Single mutations in a minibinder against TusB

The target is the sulfurtransferase complex subunit TusB from Pseudomonadota: MTLHLLSRMIETREVAALLNATLRPGDTCLFIQSGVYLAVNNRFGELFSSPVSETVNFRALADHVSARGLSDLLAPKIHTIDYTEFVTLSAENDKCITW

The starting design is an 85-residue minibinder: SRKKRMKALRKIFKYFAKAMKAAKKGDKKKVAKYMEKFIDEDVKVVENYPPREEDDYEEFMDIAEGDPDVINFMKNYFKGLKARS

Predicted complex (target, then binder):
Amino acid sequence: MTLHLLSRMIETREVAALLNATLRPGDTCLFIQSGVYLAVNNRFGELFSSPVSETVNFRALADHVSARGLSDLLAPKIHTIDYTEFVTLSAENDKCITW
Amino acid sequence: SRKKRMKALRKIFKYFAKAMKAAKKGDKKKVAKYMEKFIDEDVKVVENYPPREEDDYEEFMDIAEGDPDVINFMKNYFKGLKARS
């Protein structure tokens, strides 16, 4: 299973299409830094509209979300994690891709 | 250059190893500190250093100090770099 680190805005349809084509069941997407803006309601639904996204785990780094004032704006599927959970998650996956 | 790439990769693995050690001790402040440094270096590598076929986690085994979680992370990190290309 792959950990996808989403560290910045996805600005092109080509990158969005590649991400969605790369997702596999049981993968985790973790939003960090300015990538947390992708976890906000309307934006999240636009980016992750494919059927495989129903089988993907969505997480956001709590400190990065709160630093940007986004805590109340996250899409319903997004669960926040702390840095300790981030370390554990990074070590448990088979592959880690930073976007 | 290869030297700059290897230095950047050593920083990534060093910060992750320190974060893992801190996590096992329950030191949340140090985990946060080292994971922030890890994030910054990871972003730089992704932006500045294309993956190379000769990249191998075994050159960095000294950093892991026998910790299987750090070794597994280093393996996963290289798999991810190569998967993007």
């Amino acid at each position: 299973m792959t950990l996808h680190l989403l560290s910045r805005m996805i600005e092109t349809r080509e990158v969005a299409a590649l991400l969605n084509a790369t997702l596999r069941p049981g993968d985790t997407c973790l939003f960090i830094q300015s990538g947390v803006y992708l976890a906000v309601n309307n934006r999240f639904g636009e980016l992750f509209s494919s059927p495989v996204s129903e089988t993907v785990n969505f997480r956001a780094l709590a400190d990065h979300v709160s630093a940007r004032g986004l805590s109340d704006l996250l899409a319903p599927k997004i669960h926040t994690i702390d840095y300790t959970e981030f370390v554990t998650l990074s070590a448990e996956n088979d592959k880690c891709i930073t976007w | 250059s290869r030297k700059k790439r290897m230095k950047a990769l050593r920083k990534i693995f060093k910060y992750f190893a320190k974060a893992m050690k801190a996590a096992k001790k329950g030191d949340k402040k140090k985990v946060a500190k080292y994971m922030e440094k890890f994030i910054d270096e990871d972003v730089k590598v992704v932006e500045n250093y294309p993956p190379r076929e000769e990249d191998d986690y075994e050159e960095f085994m000294d950093i892991a100090e026998g910790d299987p979680d750090v070794i597994n992370f280093m393996k996963n990190y290289f798999k991810g770099l190569k998967a993007r290309s």

The site on the target includes a helical face carrying Tyr83, Phe86, Val87, Ser90 and Ala91, the loop from Glu92 to Asp94, and the strand from Lys95 to Trp99. The target's Arg8, Ile32, Gln33 and His64 lie alongside. The binder meets this surface with its first, second and fourth helices. All structures and outcomes here are computed, not measured. Each variant is compared with the baseline, the best design up to that point.

M35V changes a residue in the binder's second helix that rests against the target's Tyr83, Phe86 and Val87. Carrying M35V, the binder is predicted to bind about as well as the baseline, which stays as it is. Valine keeps Tyr83 and Phe86 but loses Val87, while the binder's Phe38 gains contact with Phe86. This hydrophobic patch seems to tolerate a shorter nonpolar side chain.

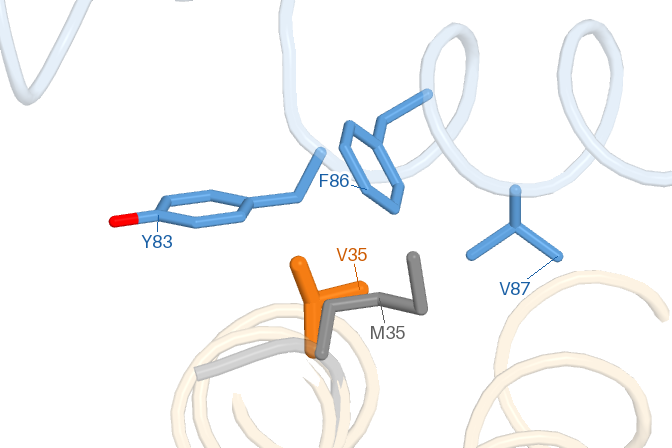
M35V beside the target's Tyr83, Phe86 and Val87, with the old side chain gray, the new one orange and target residues blue. In every panel, a dashed line is a polar contact in that particular model; only those that persist from model to model count as bonds in the text.

M6R replaces a first-helix methionine that has no steady contact with the target. The variant shows a predicted gain in affinity and becomes the baseline. Arginine makes no steady contact either, so the interface does not explain the gain. A charged side chain may simply suit this part of the binder better.

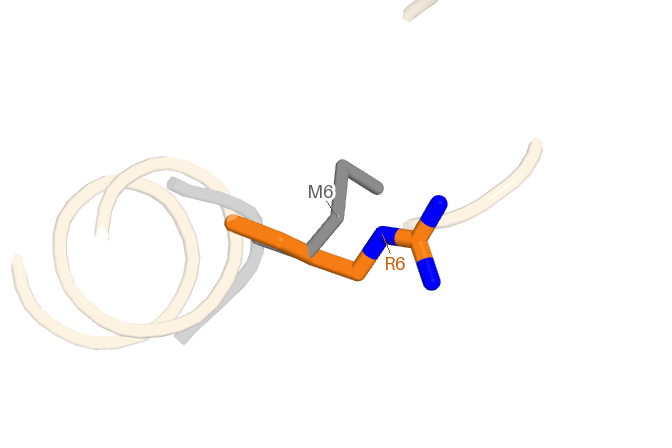
M6R, with no target residue close enough to be drawn.

A83I enlarges a fourth-helix alanine that touches the target's Ile97. Adding it should make little difference to binding, and it is not kept. Isoleucine reaches the target's Lys95 as well as Ile97, and the binder's Arg84 picks up Trp99. There appears to be room here, but the extra contact brings no clear benefit.

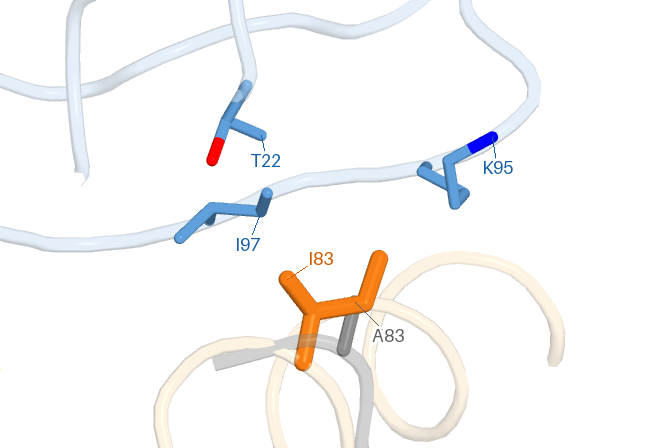
A83I near the target's Thr22, Lys95 and Ile97.

I39M alters a second-helix residue nestled against the target's Ile32, Gln33 and Phe86. Grafting it onto the baseline greatly loosens the predicted grip. The variant cannot be placed on the target with confidence, so its contacts are unknown. Compact, branched isoleucine may fit this spot in a way that longer, more flexible methionine cannot.

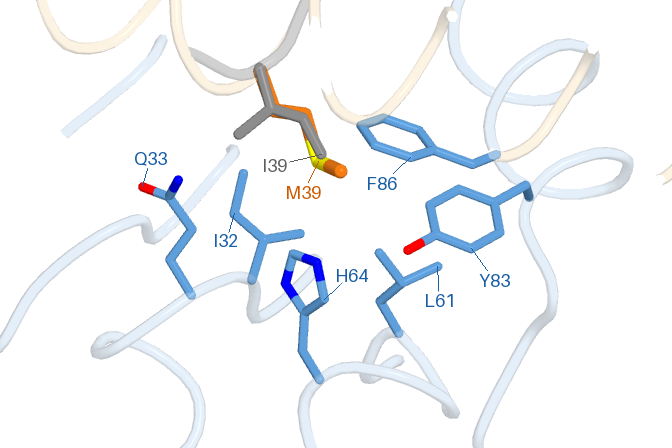
I39M laid onto the baseline's pose, among target residues including Ile32, Gln33 and Phe86.

G80A adds a methyl group where the fourth helix just grazes the target's Lys95, Cys96 and Ile97. Against the baseline, predicted binding is much weaker. Alanine presses on Cys96 and Ile97, and the binder's Phe16 gains the target's Ala91. However, the binder's Asn76 and Lys79 both lose Lys95, and the backbone hydrogen bond from Asn76 to Cys96 disappears. Glycine probably lets the helix lie close against the strand, where even a methyl acts as a wedge.

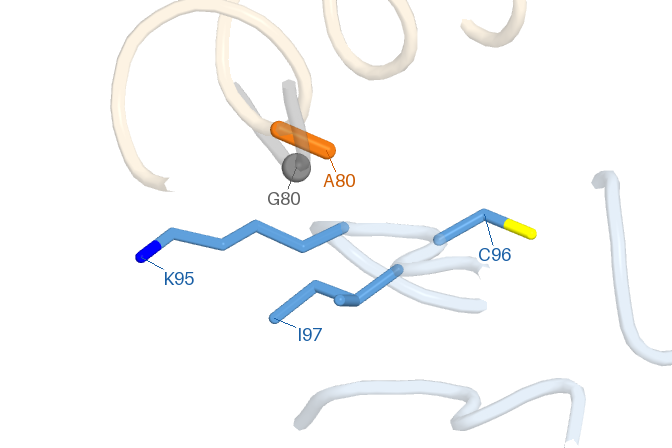
G80A beside the target's Lys95, Cys96 and Ile97.

R84K changes an arginine near the binder's end that leans on the target's Ile97 and hydrogen-bonds to the Thr98 backbone, despite the like charge of the target's Arg8 nearby. With lysine, the binder is expected to bind far worse, and no reliable bound arrangement emerges. Since the charge is preserved, what matters is probably arginine's reach and its flat guanidinium group, with several hydrogen-bond donors.

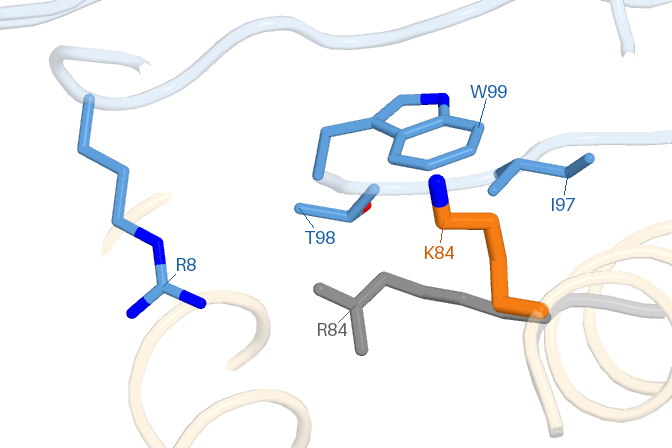
R84K laid onto the baseline's pose, with the target's Arg8, Ile97, Thr98 and Trp99.

E47K reverses the charge of a second-helix glutamate that forms a salt bridge with the target's Arg8. The computed result is a large loss in affinity. Lysine finds no lasting partner on the target. The likely cost is the lost bridge, perhaps compounded by another positive charge near Arg8.

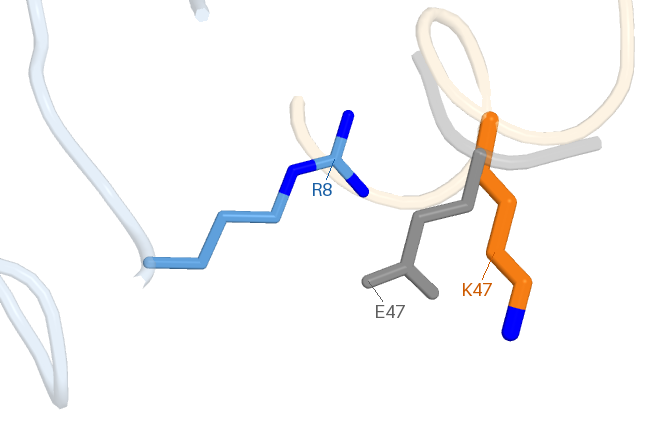
E47K and the target's Arg8.

N76R replaces a fourth-helix asparagine that hydrogen-bonds to the backbone of the target's Asn93, lies against Asp94 and Lys95, and makes a backbone-to-backbone bond with Cys96. This mutation should make binding much weaker. Arginine touches all four residues but makes neither hydrogen bond. Contact from a long side chain appears to be a poor substitute for a short amide that fits the loop.

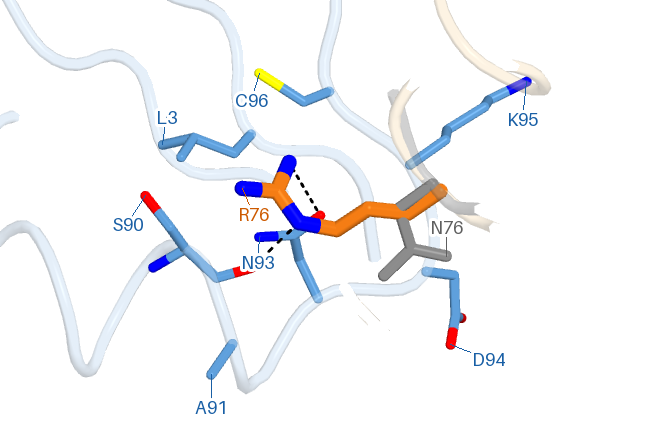
N76R among target residues including Asn93, Asp94, Lys95 and Cys96.

R10K exchanges one positive residue for another in the first helix, at a position with no consistent target contact. Grafting it onto the baseline improves the predicted grip, so it is carried forward with M6R. Lysine also stays clear of the target, and the contacts offer no reason for the improvement.

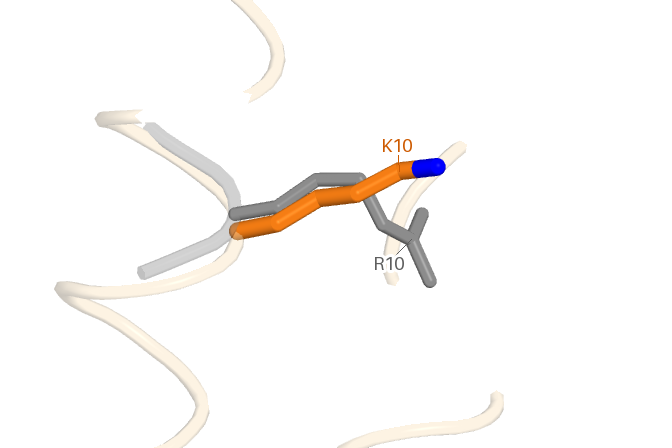
R10K, with no target residue near enough to be shown.

A19D puts a carboxylate on a first-helix position that only brushes the target's Val87. Compared with the baseline, the variant is predicted to be far weaker, and its position on the target is uncertain. A charge next to this nonpolar patch is probably costly to bury, and it could also disturb the binder's own packing.

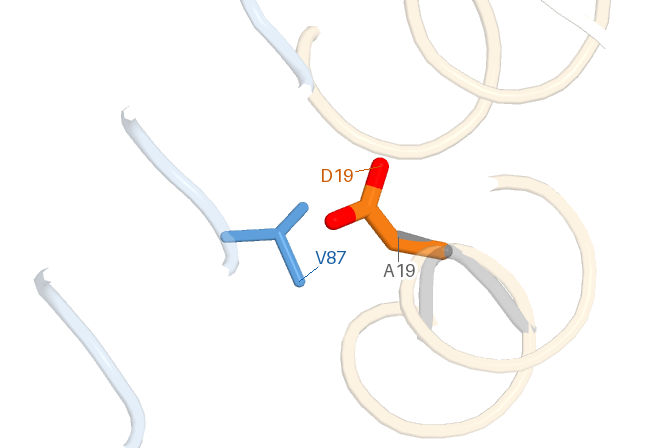
A19D laid onto the baseline's pose, next to the target's Val87.

F38Q replaces a second-helix ring that makes only slight contact with the target's Phe86. Carrying F38Q, the binder is expected to bind much like the baseline, and the mutation is set aside. Glutamine has no steady target contact, which suggests that the ring adds little to the interface.

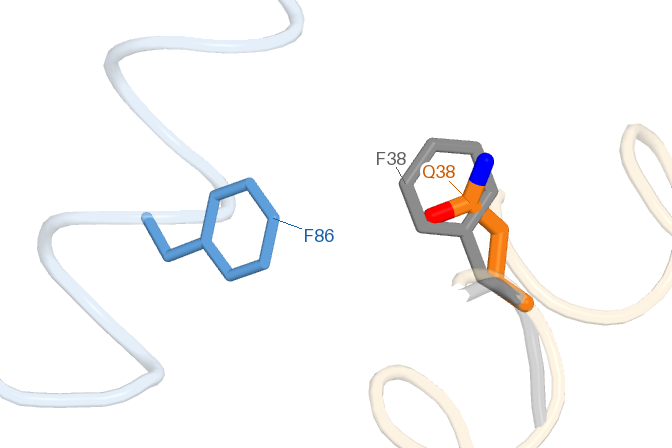
F38Q near the target's Phe86.

D42H changes a second-helix aspartate that sits against the target's Thr98 and hydrogen-bonds to it. The variant shows a predicted loss in affinity. Histidine still bonds to Thr98 but no longer nestles against it. Farther off, the binder's Asn76 loses a hydrogen bond and close contact with the target's Asn93, along with its backbone bond to Cys96. The bulkier ring may shift the binder enough to disturb these interactions.

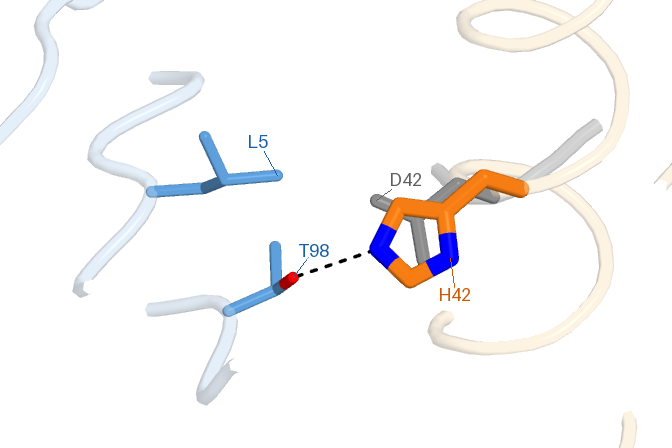
D42H with the target's Leu5 and Thr98.

Y77D replaces a fourth-helix tyrosine that skims the target's Cys96. Adding Y77D should weaken binding greatly, and the variant has no dependable placement on the target. So slight a contact hardly explains the loss. The ring may support the binder's own fold, or aspartate, a poor helix former, may unsettle the segment next to the binder's Asn76.

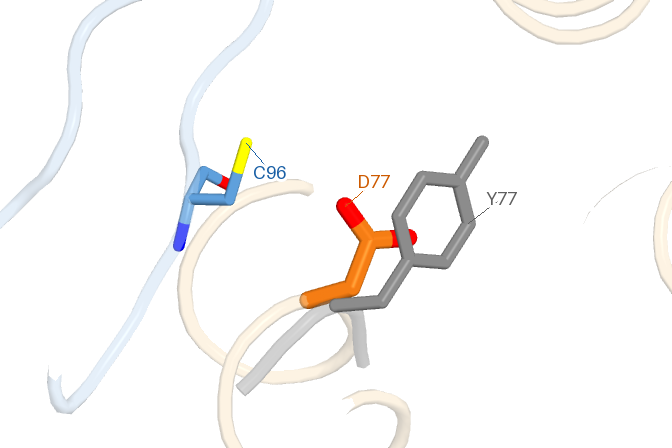
Y77D near the target's Cys96.

A32I enlarges a second-helix alanine lying against the target's Tyr83. On the baseline, it loosens the modelled grip. Isoleucine touches the same tyrosine and gains no other partner, so the contacts leave the cause open. A branched side chain may be too bulky this close to the ring.

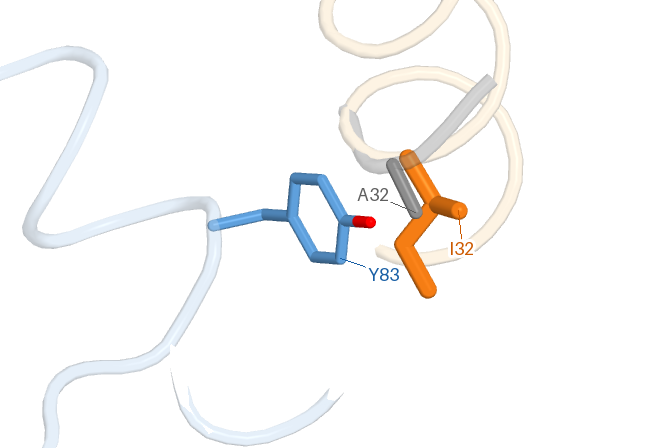
The binder's A32I beside the target's Tyr83.

N76L removes the amide of the binder's Asn76, which in the current baseline hydrogen-bonds to both the backbone and side chain of the target's Asn93, touches Asp94 and Lys95, and pairs backbones with Cys96. Against the baseline, computed binding is far weaker. Leucine keeps the backbone bond and contacts Lys95 and Cys96, but loses Asn93 and Asp94, while the binder's Lys79 loses Lys95. Leucine and arginine both give up hydrogen bonding to Asn93, which points to that interaction as the likely reason asparagine suits this position.

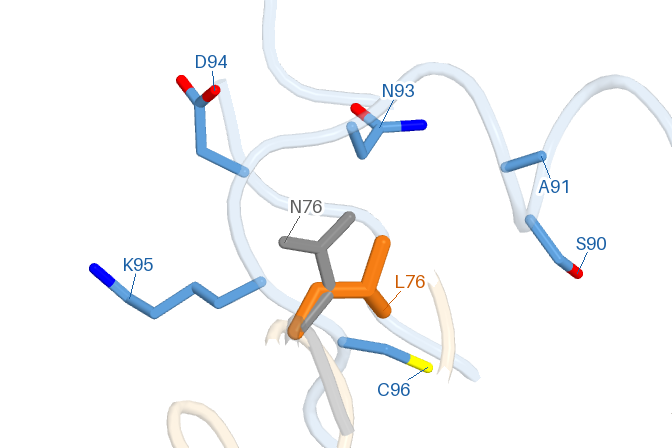
N76L among target residues including Asn93, Asp94, Lys95 and Cys96.

D69M changes a fourth-helix aspartate that scarcely reaches the target's Ala91. With methionine, the binder is predicted to bind about like the baseline, which is retained. The new side chain lies along the target's Ala91 and Glu92, but added contact at this edge of the site seems to be worth little.

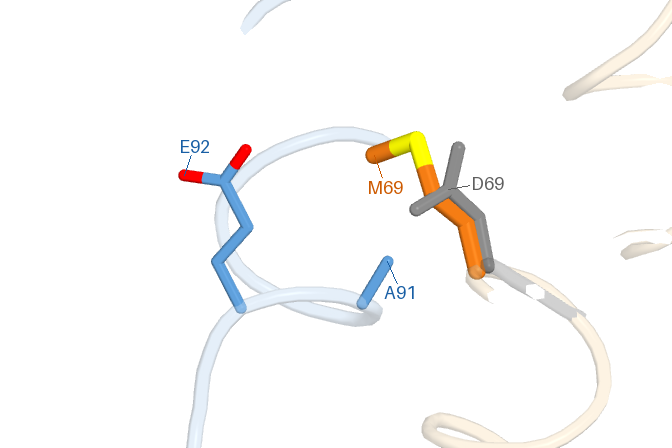
D69M beside the target's Ala91 and Glu92.

The best design overall is M6R+R10K: SRKKRRKALKKIFKYFAKAMKAAKKGDKKKVAKYMEKFIDEDVKVVENYPPREEDDYEEFMDIAEGDPDVINFMKNYFKGLKARS

Its modelled interface is confident, and it is predicted to bind far better than the start. Neither mutation has a steady target contact and the interface is largely unchanged, so the benefit is presumably indirect.

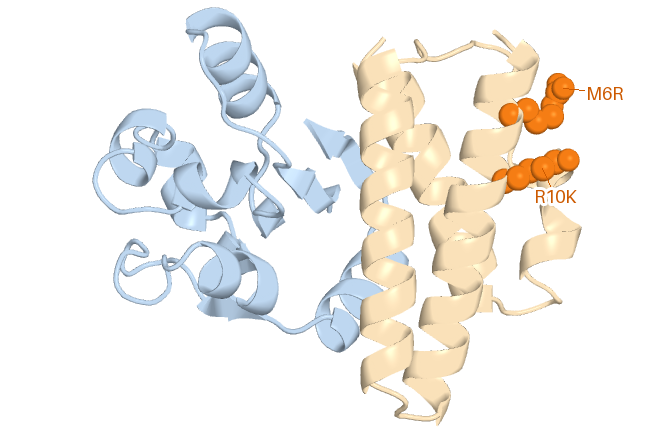
The final complex, with the target pale blue, the binder pale orange and the side chains that differ from the start as orange spheres.

For this target, the predictions favor a nonpolar surface over its helical face. The binder's Phe16, Met20, Val31, Ala32, Met35, Ile39 and Phe73 cover the target's Tyr83, Phe86, Val87 and Ser90, though only some of these were varied. Binder position 39 prefers isoleucine to methionine, position 32 does better small, and position 35 accepts methionine or valine. The binder's Glu36, also untested, adds hydrogen bonds to the target's His64 and Tyr83.

Elsewhere, the predictions favor specific polar partners: binder Asn76 for the target's Asn93 and Cys96, Asp42 for Thr98, Arg84 for the Thr98 backbone, and Glu47 for Arg8, with Gly80 leaving room for the strand. They argue against aspartate at binder positions 19 and 77, a positive charge at 47, lysine at 84 and added bulk at 80. Positions 38, 69 and 83 tolerate the changes tried without clear gain, while Arg6 and Lys10 are worth keeping even though they lie away from the target.